The target was a Jeotgalibacillus protein listed as diaminopimelate epimerase, possibly a single domain of it. The site lay across several strands, a neighboring helix and adjoining loops, and the binder was a nanobody. Binding effects were assessed from computed models of the complex, so neither structures nor outcomes were measured.

Target sequence: MFEDFRFYFDIHQVVATETDAYTVYVKTRILDHEKKEYFEGIVRVDLNPVGIFPKPADIAKSVAPNDLRRKLGMEIKRYIKPQRRFLYELA

Starting nanobody: QVQLQESGGGLVQAGGSLRLSCAASGRTISTYSMGWFRQAPGKEREFVAAVFWEGVPPYNADSVKGRFTISRDNAKNTVSLQMNSLKPEDTAVYYCAAARGLPLRASQYDYWGQGTQVTVSS

Folding the sequences together gives this model.
Amino acid sequence: MFEDFRFYFDIHQVVATETDAYTVYVKTRILDHEKKEYFEGIVRVDLNPVGIFPKPADIAKSVAPNDLRRKLGMEIKRYIKPQRRFLYELA
Amino acid sequence: QVQLQESGGGLVQAGGSLRLSCAASGRTISTYSMGWFRQAPGKEREFVAAVFWEGVPPYNADSVKGRFTISRDNAKNTVSLQMNSLKPEDTAVYYCAAARGLPLRASQYDYWGQGTQVTVSS
């Protein structure tokens, strides 16, 4: 159902919250299978030495179906993971 | 329910400044995202800027970055838009809006004001 949805991300801002902990403000665009905009907004992502944690409340406000929420969470983590070092420099 | 009323619109020369205000009533806006949108004749309503709750950075559309500043005053239950270096293409009806979450699209905002006209002459 959501295989054809397209996810686009951009970094709006990175804010240091504690030593080695950050909140990344990710501008998120989702297009449906007809390439129409389904959602555009900010999803906050917490980074710390334990991992990458998109905020569940922001995901829930972005999309309704549970399968889409899980997919959005996975897509954001996939986007953030390879660029963690760069994001620390933006803080 | 949240009721919103814009003020501060008017006629201004290019390069000038204007400050819009949005008064909210019915509920406090402290937990709401507040946005400004604008609509020029013959065009669709477009996002201008959003301010979220405390501790969350505001977001500005690229077309107004560096020129417009959105701010909120929770004690007065108001949101403001400081518009500097105005251009003729900024001419539009400006709308204040409120929503839950951190949305950037008009369709995701639940409460709307009636709008205030801003006209920038060359």

Numbering is sequential along each chain, without an antibody scheme. The nanobody's CDR2 lay against target H12, Q13, Y25, K27 and I42, while CDR3 followed the target segment from E37 to R44. Every candidate carried replacements in the template, the best nanobody so far.

The first candidate was G101P, at a CDR3 glycine that grazed target K61. It was predicted to destabilize the complex greatly, and no reliable pose emerged. Proline may have denied the loop a backbone shape open to glycine.

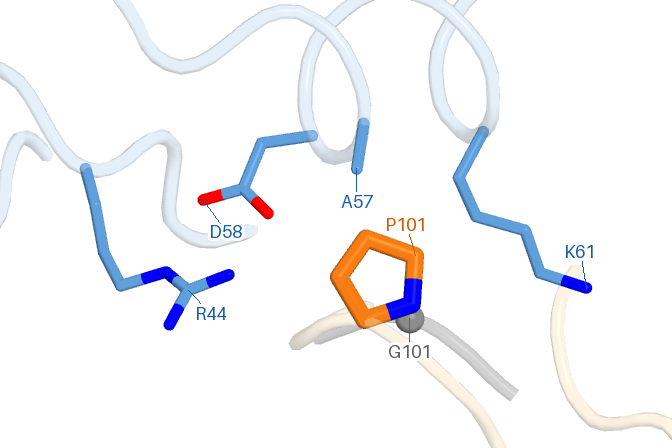
G101P near target D58 and K61, with the old side chain in gray, the new one in orange and target residues in blue. In every panel, a dashed line is a polar contact in that particular model; the discussion ignores those that don't recur across predictions.

P103N replaced a CDR3 proline in faint contact with target E40 and G41. The models predicted a less stable complex and left its arrangement uncertain. With so little contact to lose, the proline's likelier role was shaping the loop.

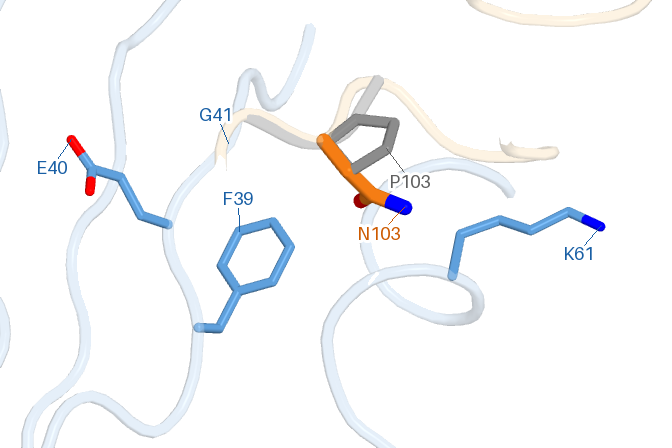
P103N beside target F39, E40 and G41.

Y59W/R105N changed a CDR2 tyrosine that touched target H12, K27 and I42 and hydrogen-bonded to K27, along with a CDR3 arginine that met E40 and formed a salt bridge with E37. Together they were predicted to destabilize the complex severely. Without a dependable pose, neither could be singled out.

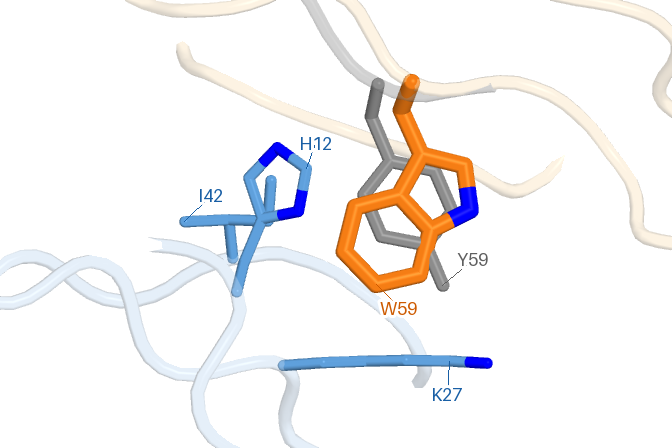
Y59W with target H12, K27 and I42.

In P58V/L104F, the CDR2 proline had a backbone hydrogen bond to target H12. The CDR3 leucine lay over E40, G41 and I42, its backbone bonded to that of E40. Predicted stability fell sharply, and no trustworthy pose was found. A looser CDR2 or crowding by the ring could each have been responsible.

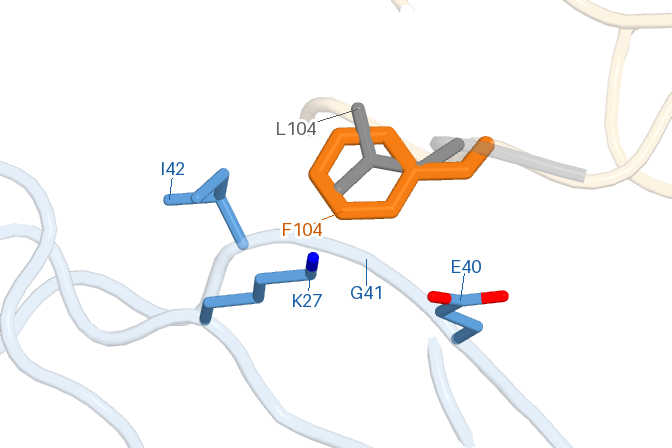
L104F with target K27, E40, G41 and I42.

L104N altered the same leucine alone. This too was predicted to be strongly destabilizing, with no convincing placement of the nanobody. Asparagine is close to leucine in size but polar, which suggested that the patch around target G41 and I42 needed a nonpolar cover.

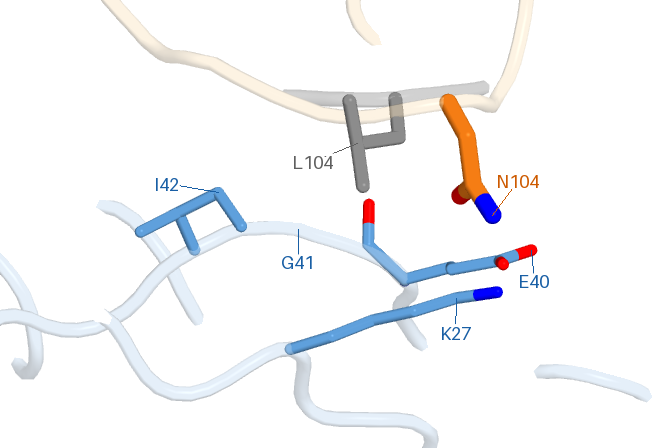
L104N laid onto the earlier design's pose, near target E40, G41 and I42.

R100D/Q108R replaced a CDR3 arginine that brushed target K61 and a glutamine resting on F39. The pair was predicted to stabilize the complex and became the template. D100 settled against K61, while R108 kept the F39 contact and hydrogen-bonded to the backbone of target Y38, K61 and S62. Removing a positive charge near the lysine and reaching those backbone carbonyls could both have helped.

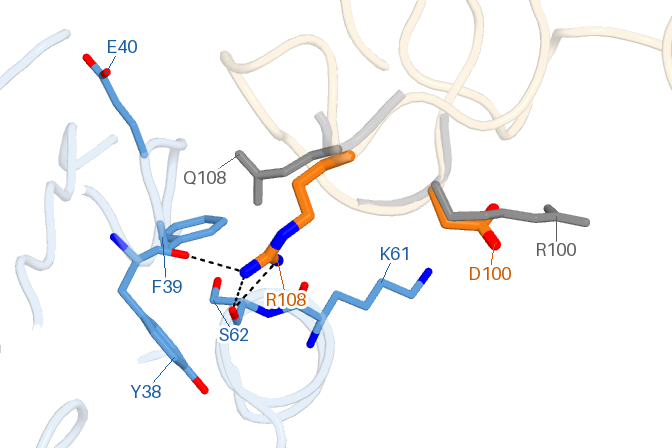
R100D and Q108R with target Y38, F39, K61 and S62.

L102Y enlarged a CDR3 leucine that lay against target I42 and paired with it backbone to backbone. The complex was predicted to lose stability. Tyrosine kept those interactions, reached D58 and R44, and hydrogen-bonded to R44, so the contacts did not explain the loss.

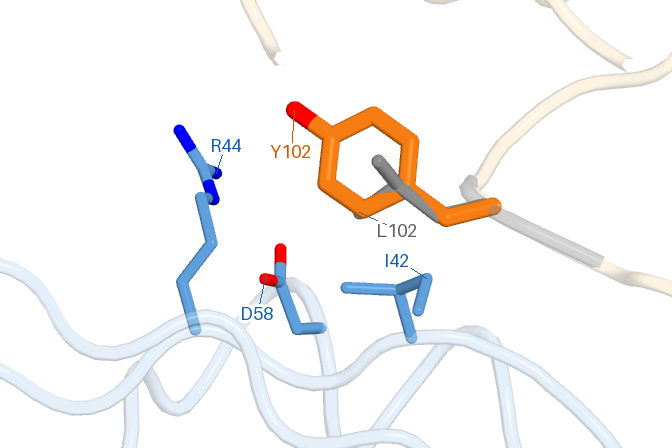
L102Y with target I42, R44 and D58.

Y59W was then tried alone, where the template's tyrosine touched target H12 and K27 and hydrogen-bonded to K27. It was predicted to destabilize the complex. Tryptophan retained the packing and added I42 but lost the hydrogen bond, which the extra surface apparently could not repay.

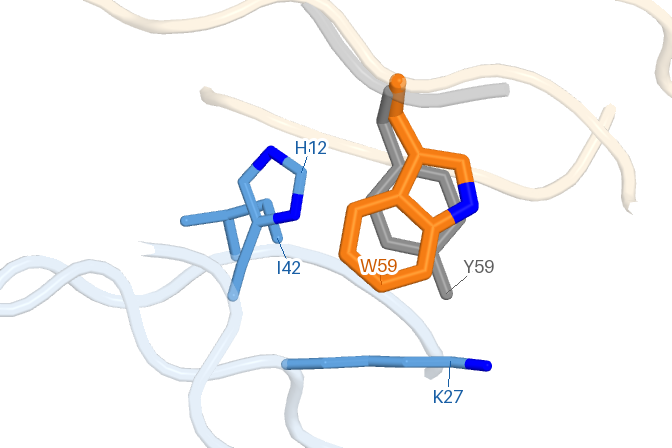
Y59W among target H12, K27 and I42.

R108N shortened the arginine that spanned target F39 and the backbone of Y38, K61 and S62. Destabilization was predicted. Asparagine only skimmed F39 and was probably too short for the hydrogen bonds, and a new bond from binder R105 to the E37 backbone did not compensate.

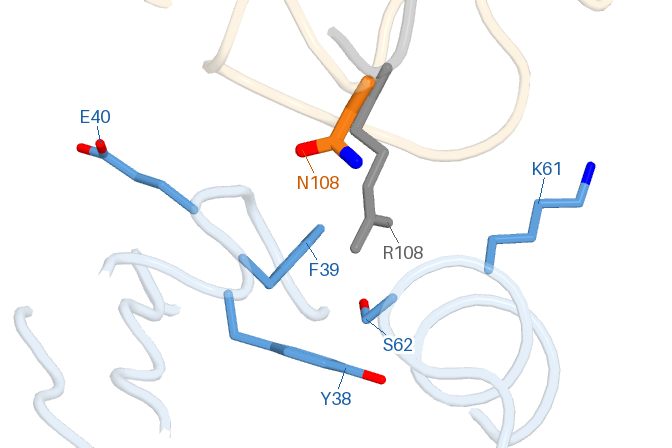
R108N with target Y38, F39, K61 and S62.

P57S/P103G removed a CDR2 proline lying on target Q13 and Y25 and the CDR3 proline near E40 and G41. A large loss of stability was predicted, with no credible pose. Both loops may have become too flexible, though the effects could not be separated.

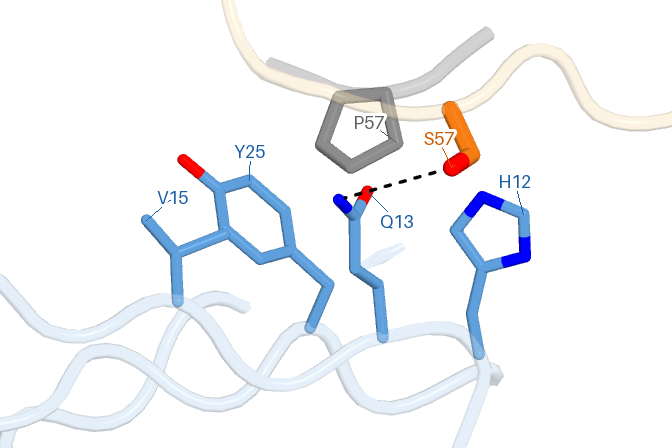
P57S near target H12, Q13 and Y25.

R105M exchanged the arginine that touched target E40 and formed a salt bridge with E37. It was predicted to stabilize the complex substantially and was carried into the template. Methionine lay along E37, Y38, F39 and E40, suggesting that a flexible nonpolar chain suited this stretch better than a charge pair. In CDR2, V56 gained contact with target Q13, while P57 left Y25 and P58 lost its bond to H12.

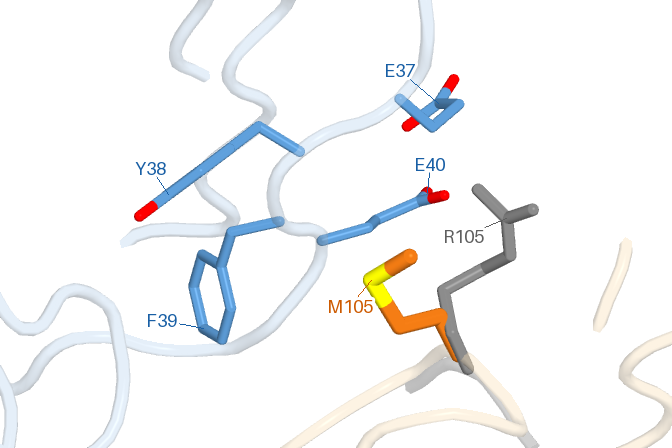
R105M along target E37, Y38, F39 and E40.

R108V put a small branched residue in place of the arginine bonded to the target backbone at Y38, K61 and S62. The predicted complex was far less stable. Valine touched F39 and K61 and made a backbone hydrogen bond to K61, but could not reproduce the arginine's side-chain bonds. That loss probably outweighed gains elsewhere, including a salt bridge from binder D110 to K61.

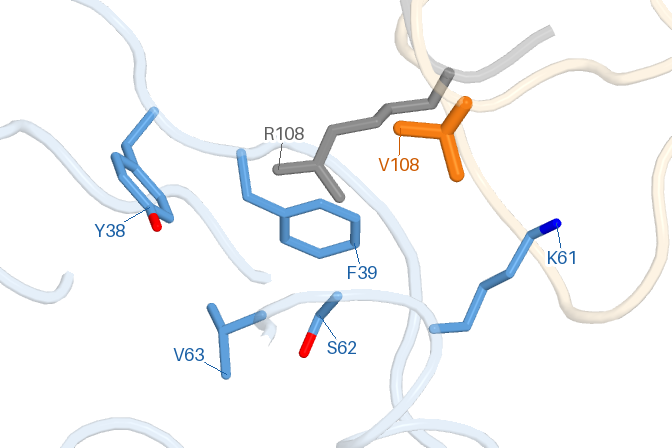
R108V with target Y38, F39, K61 and S62.

D100W replaced an aspartate that, in this template, formed a salt bridge with target K61. Marked destabilization was predicted. Tryptophan still touched the lysine but offered no opposite charge, the likely cause, and binder V56 also slipped off Q13.

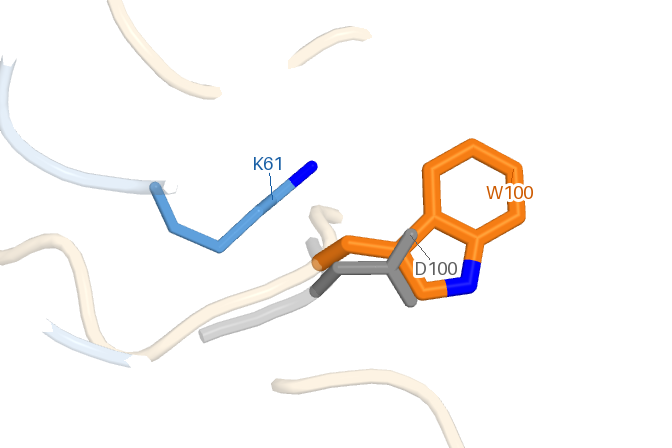
D100W beside target K61.

L102F/R108Q changed the leucine on target I42 and returned the backbone-binding arginine to glutamine. The combination was predicted to destabilize the complex greatly. Phenylalanine kept the I42 pairing and reached Y25 and R44, while glutamine held only F39, and binder L104 shifted from I42 to K27. The missing arginine bonds plausibly contributed, but the ring may have too.

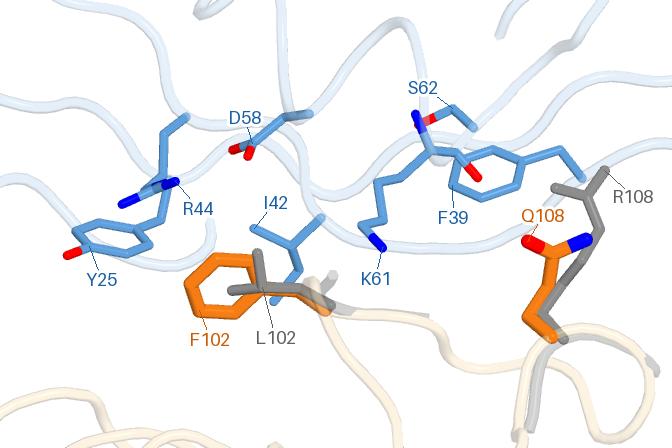
L102F and R108Q with target Y25, F39, I42, R44, K61 and S62.

Y59N/P103V replaced the tyrosine against target H12 and K27 and the proline that skimmed E40 and G41. Predicted stability dropped steeply. Asparagine touched only H12, valine met F39, and binder L104 again left I42 for K27. The lost tyrosine hydrogen bond, a reshaped CDR3 or both could account for it.

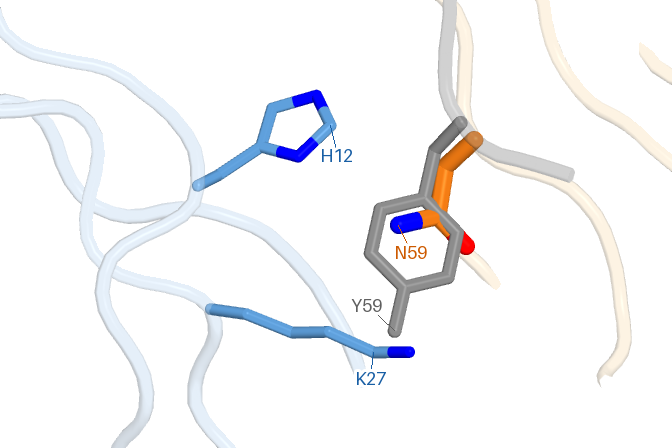
Y59N with target H12 and K27.

D100E lengthened the acid paired with target K61. It was predicted to leave stability essentially unchanged, and the template kept aspartate. Glutamate preserved the contact and the salt bridge, so charge seemed to matter more than exact length.

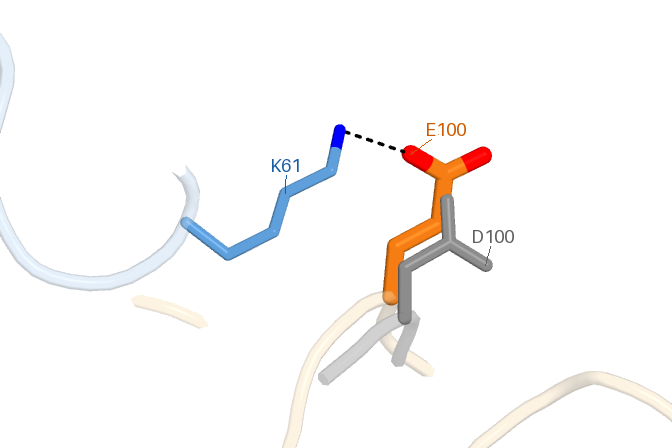
D100E beside target K61.

Y59V/L102I altered the tyrosine bonded to target K27 and the leucine on I42. The models predicted a much less stable complex. Valine reached only H12, whereas isoleucine kept the I42 interactions and added R44. Binder L104 once more moved from I42 to K27, as it had with Y59N/P103V, though neither replacement here was isolated.

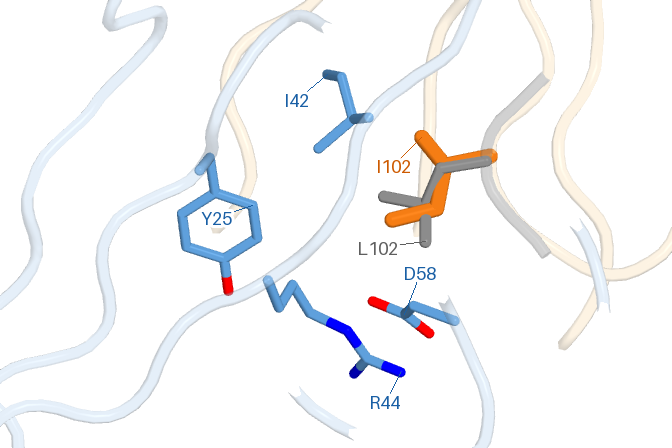
L102I with target Y25, I42 and R44.

L102I/R108G combined that change at the leucine on target I42 with removal of the side chain reaching Y38, F39, K61 and S62. It was predicted to destabilize the complex heavily. Isoleucine again held I42 and R44, but glycine made no lasting contact. Losing the arginine fitted the earlier results, although a cost from isoleucine remained possible.

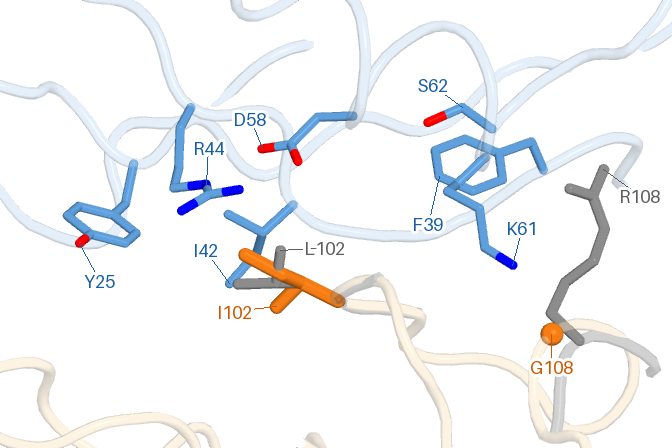
L102I and R108G with target F39, I42, R44, K61 and S62.

The best design overall carried R100D/R105M/Q108R. It had a confidently modelled interface and was predicted to form a far more stable complex than the starting nanobody.

Final nanobody: QVQLQESGGGLVQAGGSLRLSCAASGRTISTYSMGWFRQAPGKEREFVAAVFWEGVPPYNADSVKGRFTISRDNAKNTVSLQMNSLKPEDTAVYYCAAADGLPLMASRYDYWGQGTQVTVSS

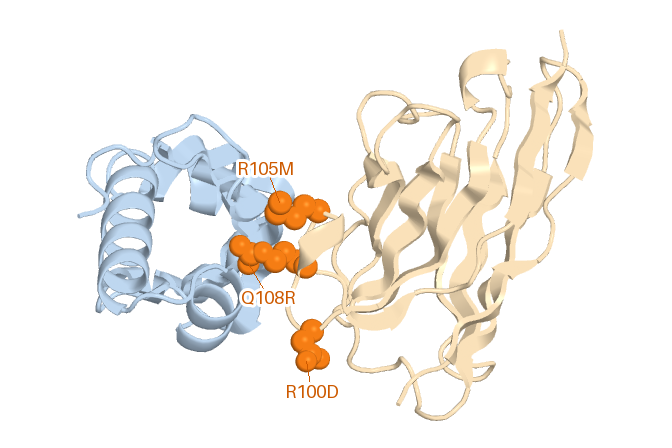
The final complex, with the target in pale blue, the nanobody in pale orange and the side chains that differ from the start as orange spheres.

The predictions favored a CDR3 that paired its backbone with target I42 and E40 through leucines at binder positions 102 and 104. Around that core they favored an acid at 100 facing K61, methionine at 105 along E37 to E40, and arginine at 108 reaching past F39 to the backbone of Y38, K61 and S62. In CDR2 they favored tyrosine at 59, hydrogen-bonded to target K27. Binder F52, E54, V56 and P57 completed the modelled interface at I42, R44, Y25, Q13 and H12, but were never varied individually.

The predictions argued against shortening R108, putting a bulky neutral residue at 100, making 104 polar or placing tyrosine at 102. Every candidate that replaced Y59, G101 or a proline at 57, 58 or 103 also fared worse, though several carried another replacement. Added contacts alone were a poor guide to predicted stability.